# Mutating a minibinder against a DUF2846 domain-containing protein

The target is a DUF2846 domain-containing protein from Pseudomonadota.

Target sequence: MESLEKSNDAKQFSPPSDGSAGLYIYRDSFVGKALKKDIWIDGKCIGESAADVFFYEEVEGGKEHKISTESEFSPNDLMLKVEAGKNYFIEQFIKLGVFVGGAGVELVEEKEGKAAVSKLDLAKKGTCSE

Starting minibinder sequence: SREERIRRVARRFLRILRRAAREEEDEELKEIIRKVYKNFRRNVRLNPGNEEGVIRDFLILEELVDDDDPRVRRLVERLIRNLRRVIREELN

Computed backbone of the complex, before any changes:
């Protein structure tokens, strides 16, 4: 019940706390859906993704932040400068082509991100496999 | 060239996926096709000159799909058959 309430609250896409930016990092995948992939922001573990979940994290506005995900091949980092009071949407996707089972992250447009996140579940933050 | 034909395989499969998503009446299956399309398209764009690797890895992952829903299994099987057919037509 509380996790559903928190998920529904996050899906209101309200402005983040004063001085902060909101980061929605989501995985909306069918390809490689059995794979779980770690997510980090600025080197801090956010959690291990599963298919069809999102994480919500607030970060300091007016700064550049690094969003990273699990892969053996660089680059897997998204460098993103954020403005306070805005929400940003980052899609985690399964990489193909070199090493099966890697992941990547990309910034997506707000409209696309809101539509995708609205269909997903808010994941609990946790520990990364490394 | 072989590289050009492989790129054509990727482009043809993207068109098949887009049509399949458009024509599918079941919203759950339609969404699956959209997810497959988005991932495949992104990986082709991010791997210029290695479309063959993208195609190979896609087949590996999708042949491992073990979904309890027989509709999903049949959809995946159909998509794999379509991709393999395009491969045969372009690269035989």
């Amino acid at each position: 019940m509380e996790s559903l309430e928190k998920s529904n609250d996050a899906k209101q896409f309200s402005p983040p706390s004063d001085g902060s930016a909101g980061l929605y990092i989501y995985r909306d995948s069918f390809v490689g859906k059995a794979l779980k992939k770690d997510i980090w922001i600025d080197g801090k573990c956010i959690g291990e993704s599963a298919a069809d979940v999102f994480f919500y994290e607030e970060v300091e506005g007016g700064k550049e932040h690094k969003i990273s995900t699990e892969s053996e091949f660089s680059p897997n980092d998204l460098m993103l400068k954020v403005e306070a009071g805005k929400n940003y949407f980052i899609e985690q996707f399964i990489k193909l082509g070199v090493f099966v089972g890697g992941a990547g992250v990309e910034l997506v447009e707000e409209k696309e991100g809101k539509a995708a996140v609205s269909k997903l579940d808010l994941a609990k933050k946790g520990t990364c496999s490394e | 060239s072989r590289e050009e034909r492989i790129r054509r395989v990727a482009r043809r499969f993207l068109r098949i996926l887009r049509r399949a998503a458009r024509e599918e009446e079941d919203e759950e299956l339609k969404e699956i096709i959209r997810k497959v399309y988005k991932n495949f398209r992104r990986n082709v764009r991010l791997n210029p000159g290695n479309e063959e690797g993208v195609i190979r890895d896609f087949l590996i992952l999708e042949e491992l799909v073990d979904d309890d829903d027989p509709r999903v299994r049949r959809l995946v099987e159909r998509l794999i058959r379509n991709l393999r057919r395009v491969i045969r037509e372009e690269l035989n």

Every verdict on binding comes from a prediction, and the structures too are computed rather than measured.

## 1. Positions 39 and 41

The reference is the best design so far, initially the starting binder. How does it fare with glutamine in place of Asn39 and lysine in place of Arg41, both in helix 2?

This mutant comes out far behind in the prediction, with no reliable binding pose. In the reference, Asn39 rests against the target's Val31 and hydrogen-bonds to the backbone of its Ile94, while Arg41 has no lasting target contact. A longer amide might disturb that bond, but the two mutations cannot be judged separately.

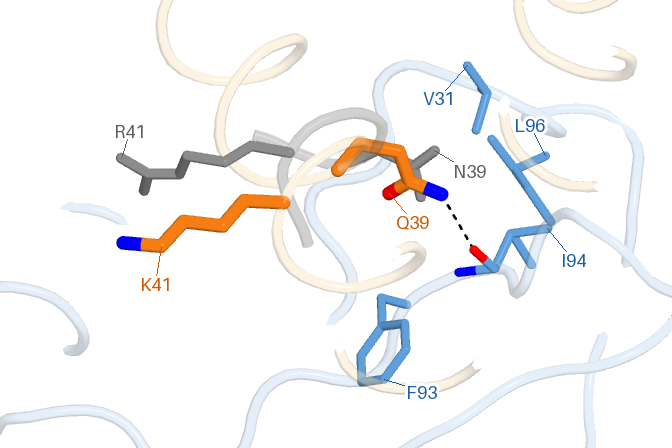
Glutamine in place of Asn39 and lysine in place of Arg41 near target Val31 and Ile94, with old side chains gray, new ones orange and target residues blue. These views use one predicted model apiece and draw its polar contacts as dashes; the discussion ignores those that don't recur across predictions.

## 2. Positions 46 and 61

What happens with tyrosine in place of Leu46 in helix 2 and alanine in place of Leu61 in helix 3?

The mutant ranks lower. Tyr46 keeps leucine's contact with target Phe93 and adds a hydrogen bond to target Glu106, and the binder's Lys38 gains a salt bridge to target Glu112. However, Leu61 sat against the target's Gly32 and Val100, whereas alanine only grazes Val31 and Val100. The lost nonpolar packing may outweigh the polar gains.

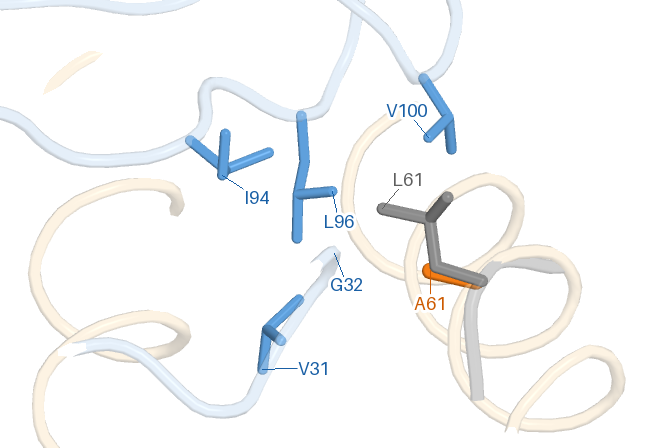
Alanine in place of Leu61, with target Val31, Gly32 and Val100.

## 3. Positions 43 and 76

What is the effect of aspartate in place of Asn43 in helix 2 and glycine in place of Val76 in helix 4?

The pair is predicted to be strongly deleterious, and no trustworthy complex emerges. Asn43 hydrogen-bonds to the target backbone at Ile94 and Leu96, and aspartate lacks its donor group. Glycine removes a side chain that touches target Phe30, and it also tends to destabilize helices. Either change could be responsible.

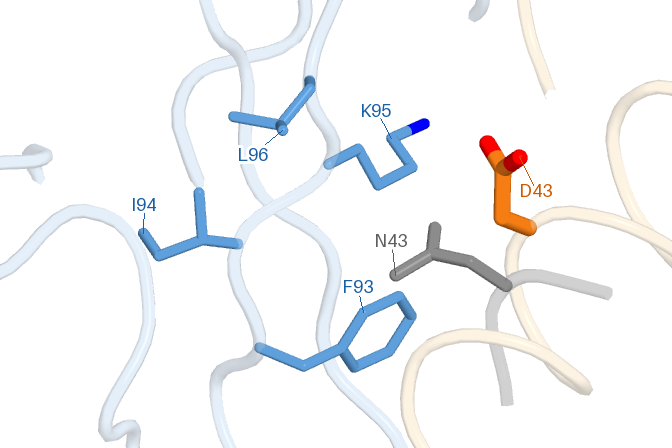
Aspartate in place of Asn43, beside target Ile94, Lys95 and Leu96.

## 4. Positions 61 and 65

How does the binder do with tryptophan in place of Leu61 and methionine in place of Val65, in the loop after helix 3?

It is expected to be a weaker binder. Met65 touches target Phe30 as valine did. Trp61 trades the target's Gly32 and Val100 for Val31, Leu35 and Gly101, and the binder's Asp57 also loses touch with Val100. With both a smaller and a larger residue ranking lower, leucine may be the size that fits, though neither was tested alone.

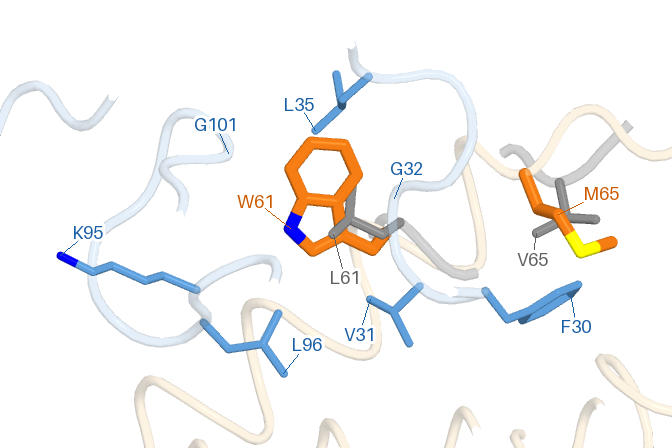
Tryptophan in place of Leu61 and methionine in place of Val65, with target Phe30, Val31, Leu35 and Gly101.

## 5. Positions 31 and 35

What follows from leucine in place of Glu31 and methionine in place of Lys35, both in helix 2?

The mutant ranks far lower, and its placement on the target is uncertain. Removing the binder's Glu31 relieves a like-charge encounter with target Asp28 but sacrifices a salt bridge to target Lys119. Methionine cannot replace the salt bridges from Lys35 to target Asp28 and Asp52. This charged patch probably needs charged partners.

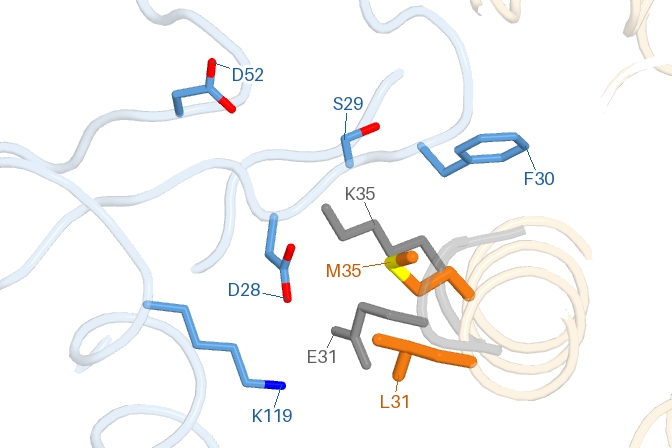
Leucine in place of Glu31 and methionine in place of Lys35, near target Asp28, Asp52 and Lys119.

## 6. Positions 32 and 36

Where does a mutant rank with leucine in place of both Ile32 and Val36 in helix 2?

It falls far behind in the prediction, without a dependable pose. Both original residues press against target Phe30, and Val36 also meets target Val31. Leucine is nonpolar too, but it branches farther from the backbone and is larger than valine, so shape may matter here as much as hydrophobicity.

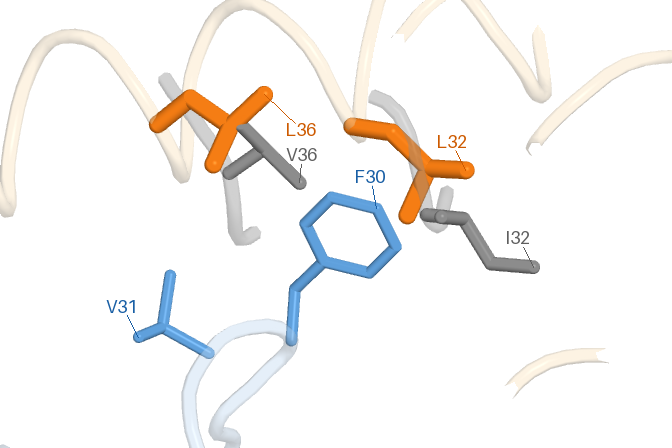
Leucine in place of Ile32 and Val36, with target Phe30 and Val31.

## 7. Positions 62 and 65

What happens with phenylalanine in place of Glu62 in helix 3 and threonine in place of Val65?

This mutant comes out ahead in the prediction and becomes the reference. Phe62 meets the same target residues as glutamate did, Phe30 and Val31, and Thr65 retains the contact with Phe30. The binder's Ile60 now reaches target Val100, and Leu61 reaches target Val31. An aromatic ring plausibly suits this nonpolar patch better than a carboxylate, although threonine may share the credit.

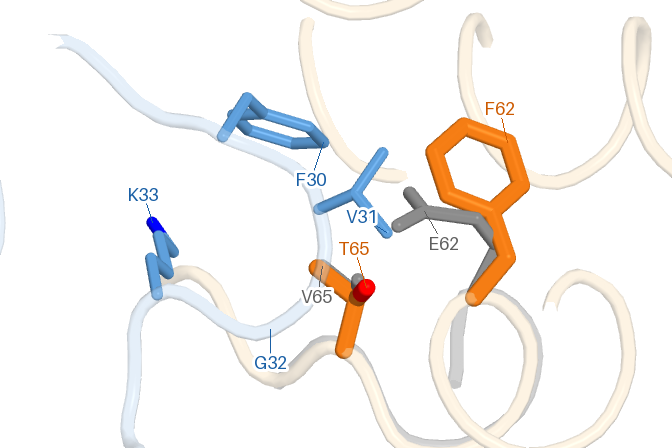
Phenylalanine in place of Glu62 and threonine in place of Val65, beside target Phe30, Val31, Gly32 and Lys33.

## 8. Positions 39 and 77

How does the new reference respond to glutamine in place of Asn39 and arginine in place of Glu77 in helix 4?

The pair is predicted to be beneficial, and both mutations join Phe62 and Thr65 in the reference. Gln39 gives up asparagine's bond to target Ile94, instead hydrogen-bonding to the backbone of Phe30 and Val31 and lying against Ser29 and Val31. The binder's Thr65 and Asp66 gain hydrogen bonds to target Gly32 and Lys33, respectively, while Lys35 loses some packing against target Asp28.

Position 77 has no stable target contact either way, so a closer grip on this target loop is the likely explanation. Gln39 also appeared in the first mutant, whose much lower rank may therefore reflect Lys41 or the different surrounding residues.

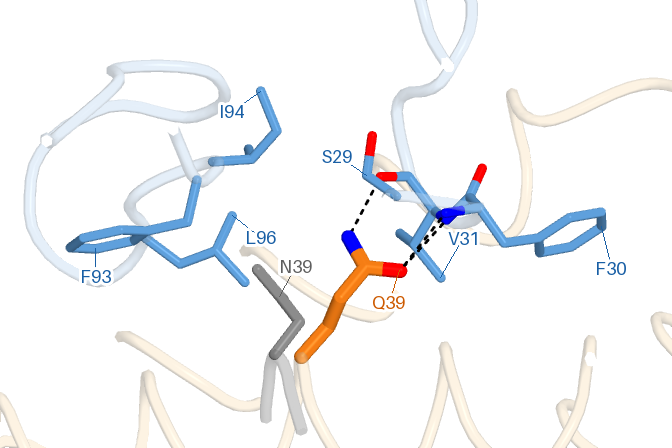
Glutamine in place of Asn39, with target Ser29, Phe30, Val31 and Ile94.

## 9. Positions 32 and 57

What is the effect of leucine in place of Ile32 and glutamate in place of Asp57 in helix 3?

The mutant is expected to be a much weaker binder. Leu32 still touches target Phe30. Glu57 stays against target Leu96 but leaves Val100, and its hydrogen bond moves from the backbone of Gly97 to that of Gly101. The binder's Asn47 and Asn50 also lose their bonds to target Leu96 and Gly97. The longer acid may upset this network, but Leu32 is suspect too, since both mutants carrying it rank far lower.

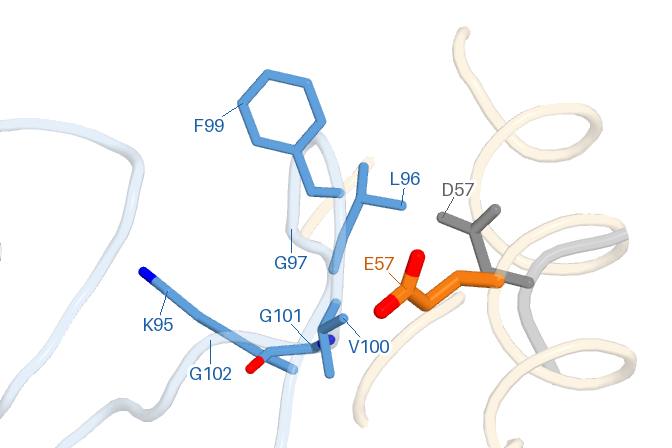
Glutamate in place of Asp57, near target Leu96, Gly97, Val100 and Gly101.

## 10. Positions 2 and 4

What comes of tyrosine in place of Arg2 and arginine in place of Glu4, both in helix 1?

The pair is predicted to be neutral, so the reference stays. Neither position holds a contact with the target before or after, which probably explains why such different side chains matter so little.

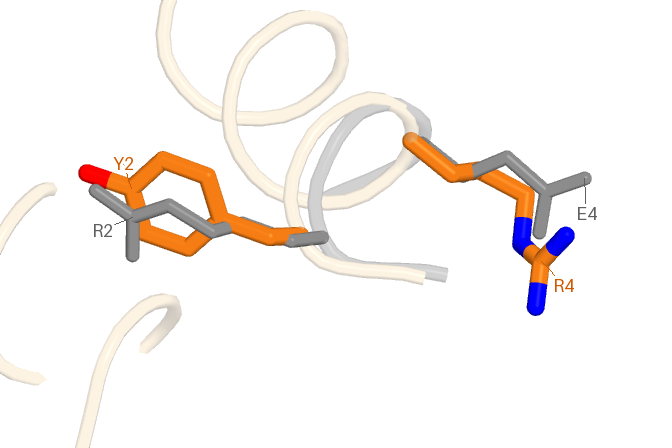
Tyrosine in place of Arg2 and arginine in place of Glu4, with no target residue near enough to draw.

## 11. Positions 3 and 82

How does the binder fare with arginine in place of Glu3 in helix 1 and aspartate in place of Asn82 in helix 4?

It ranks about level with the reference, and neither mutation is kept. Old and new side chains alike lack persistent target contacts. The binder's Asn43 stops touching target Lys95, at no evident cost.

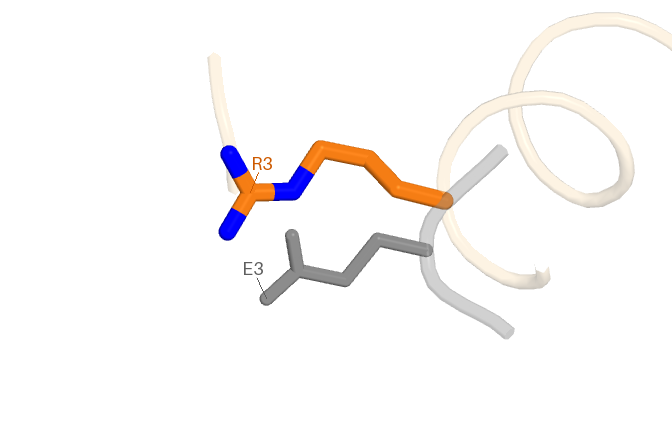
Arginine in place of Glu3, with no target residue within drawing range.

## 12. Positions 2 and 82

What if tyrosine in place of Arg2 is combined with aspartate in place of Asn82?

The prediction is essentially unchanged, and the reference stands. Again neither site engages the target. Each mutation has now appeared in two neutral pairs, which argues against a gain at one site masking a loss at the other.

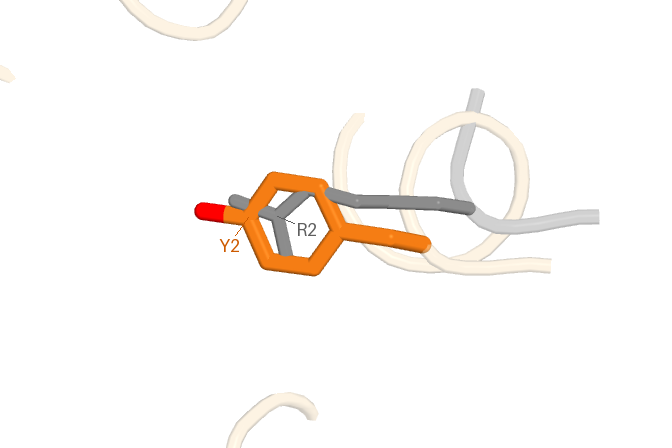
Tyrosine in place of Arg2, with no target residue close enough to show.

## 13. Positions 39 and 67

What happens with asparagine in place of Gln39 and glutamate in place of Asp67, in the loop after helix 3?

The mutant comes out behind in the prediction. Asn39 bonds to target Ile94 again, abandoning the backbone of Phe30 and Val31. Glu67 keeps the salt bridge to target Lys33 and adds contact with Phe30, but the binder's Thr65 lets go of target Gly32 and Lys33. New contacts from the binder's Lys35 and Lys38 to target Asp28 apparently do not compensate. This supports glutamine at 39, although Glu67 may contribute to the drop.

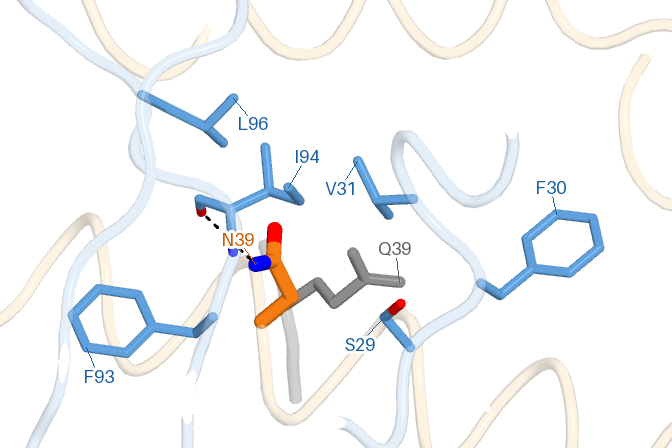
Asparagine in place of Gln39, beside target Phe30, Val31 and Ile94.

## 14. Positions 35 and 67

Where does the binder rank with arginine in place of Lys35 and phenylalanine in place of Asp67?

It ranks far lower. Arg35 preserves the salt bridges to target Asp28 and Asp52 and adds a hydrogen bond to the backbone of Ser29. Phe67 lies against target Phe30 and Lys33 but cannot form aspartate's salt bridge. Two hydrogen bonds of the reference also vanish, from the binder's Thr65 to target Gly32 and from its Arg56 to target Gly97. Losing the acid at 67 is a plausible cause, though arginine's bulk may also matter.

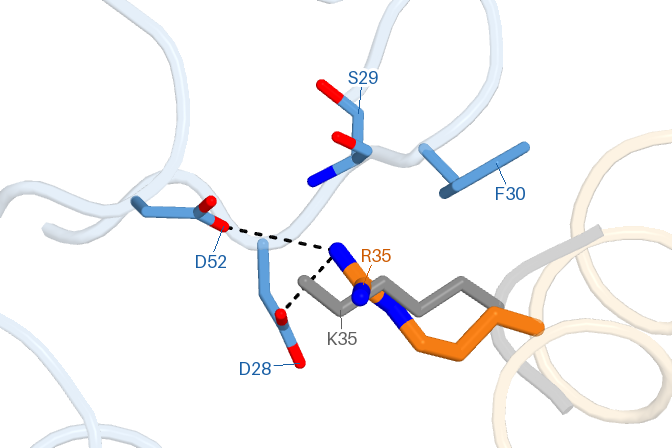
Arginine in place of Lys35, with target Asp28, Ser29, Phe30 and Asp52.

## 15. Positions 50 and 67

What follows from phenylalanine in place of Asn50, in the loop after helix 2, and leucine in place of Asp67?

The prediction marks this pair as strongly deleterious. Phe50 merely brushes target Gly97, where asparagine made a backbone hydrogen bond. Leu67 forfeits the salt bridge to target Lys33 and scarcely reaches Phe30. The bonds from the binder's Arg56 and Thr65 disappear again. Both mutations seem to give up a specific polar interaction for very little packing.

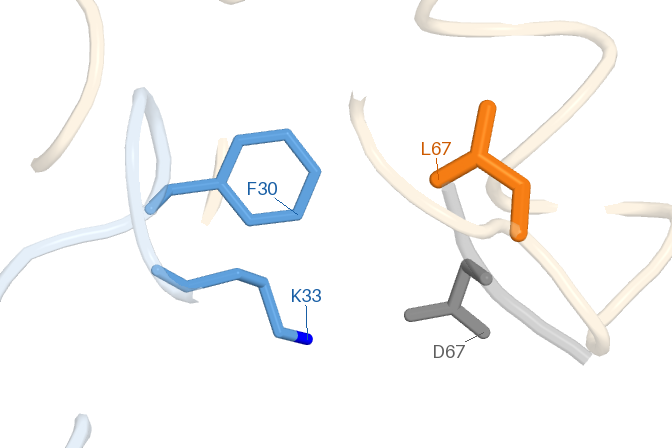
Leucine in place of Asp67, near target Phe30 and Lys33.

## 16. Positions 43 and 56

What is the effect of phenylalanine in place of Asn43 and lysine in place of Arg56 in helix 3?

A weaker binder is expected. Phe43 lies along target Ile94, Lys95 and Leu96 but cannot make asparagine's hydrogen bonds, and Lys56 does not keep arginine's bond to target Gly97. The binder's Asn47, Asn50 and Asp57 lose their bonds to this stretch of backbone as well. Packing alone appears to be a poor substitute for the polar network.

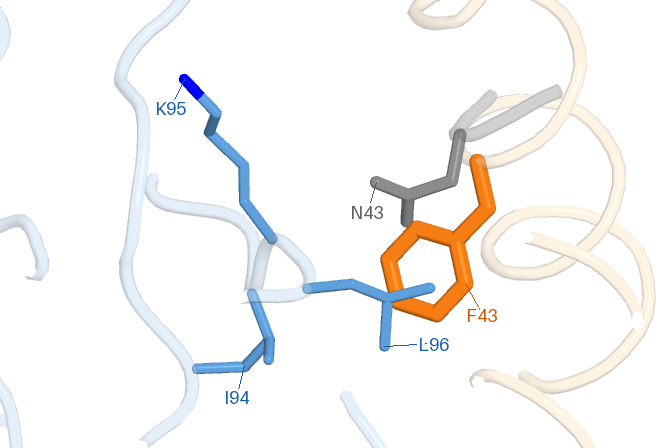
Phenylalanine in place of Asn43, with target Ile94, Lys95 and Leu96.

## 17. Positions 43 and 72

How does the binder do with arginine in place of Asn43 and serine in place of Val72 in helix 4?

The mutant lands far behind in the prediction, with no credible pose. Arginine is probably too long to reproduce asparagine's backbone bonds, and it brings positive charge near target Lys95. Serine takes away some of the nonpolar cover of target Phe30. Their separate effects remain unknown.

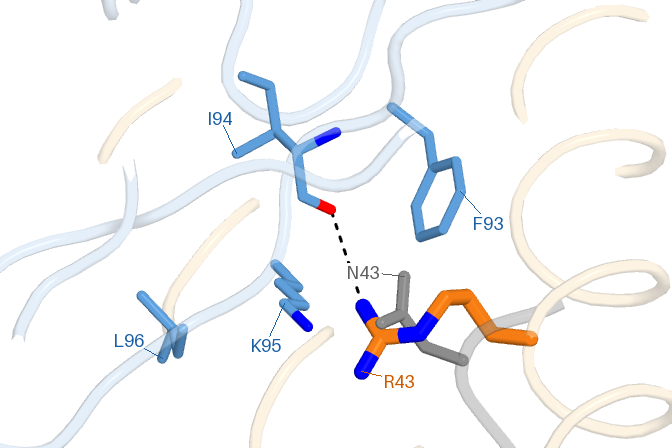
Arginine in place of Asn43, beside target Phe93, Ile94, Lys95 and Leu96.

## The best design

The best design is mutant 8, carrying Gln39, Phe62, Thr65 and Arg77. It ranks far higher than the starting binder, and its interface is predicted with confidence.

Final sequence: SREERIRRVARRFLRILRRAAREEEDEELKEIIRKVYKQFRRNVRLNPGNEEGVIRDFLILFELTDDDDPRVRRLVRRLIRNLRRVIREELN

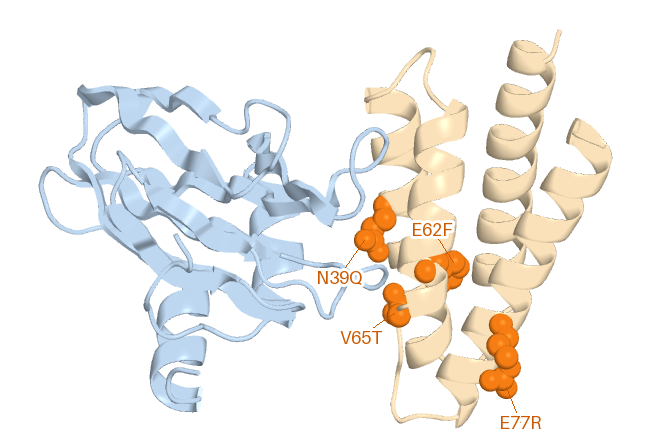
The final complex, with the target pale blue, the binder pale orange and side chains that differ from the start as orange spheres.

## What the predictions favor

Because the mutations came in pairs, these preferences are inferences. The target's Phe30 and Val31 favor a close-fitting nonpolar surround from the binder's Ile32, Val36, Phe58, Leu61, Phe62, Val72 and Val76, with Gln39 and Thr65 bonding to the backbone of that target loop.

The target's Ile94 to Gly97 stretch favors hydrogen-bonding partners at the binder's Asn43, Asn47, Asn50, Arg56 and Asp57. Asparagine looks especially suitable at 43, where all three replacements belong to lower-ranking mutants.

Complementary charges complete the modelled interface. The binder's Lys35 pairs with target Asp28 and Asp52, its Lys38 and Arg42 with target Glu91, its Glu31 with target Lys119, and its Asp67 with target Lys33.

The predictions discourage trading these polar partners for nonpolar ones, resizing Leu61, lengthening Asp57 or Asp67, and reshaping or shrinking the binder's Ile32, Val36, Val72 and Val76. The substitutions tried away from the interface, at binder positions 2, 3, 4 and 82, make little predicted difference.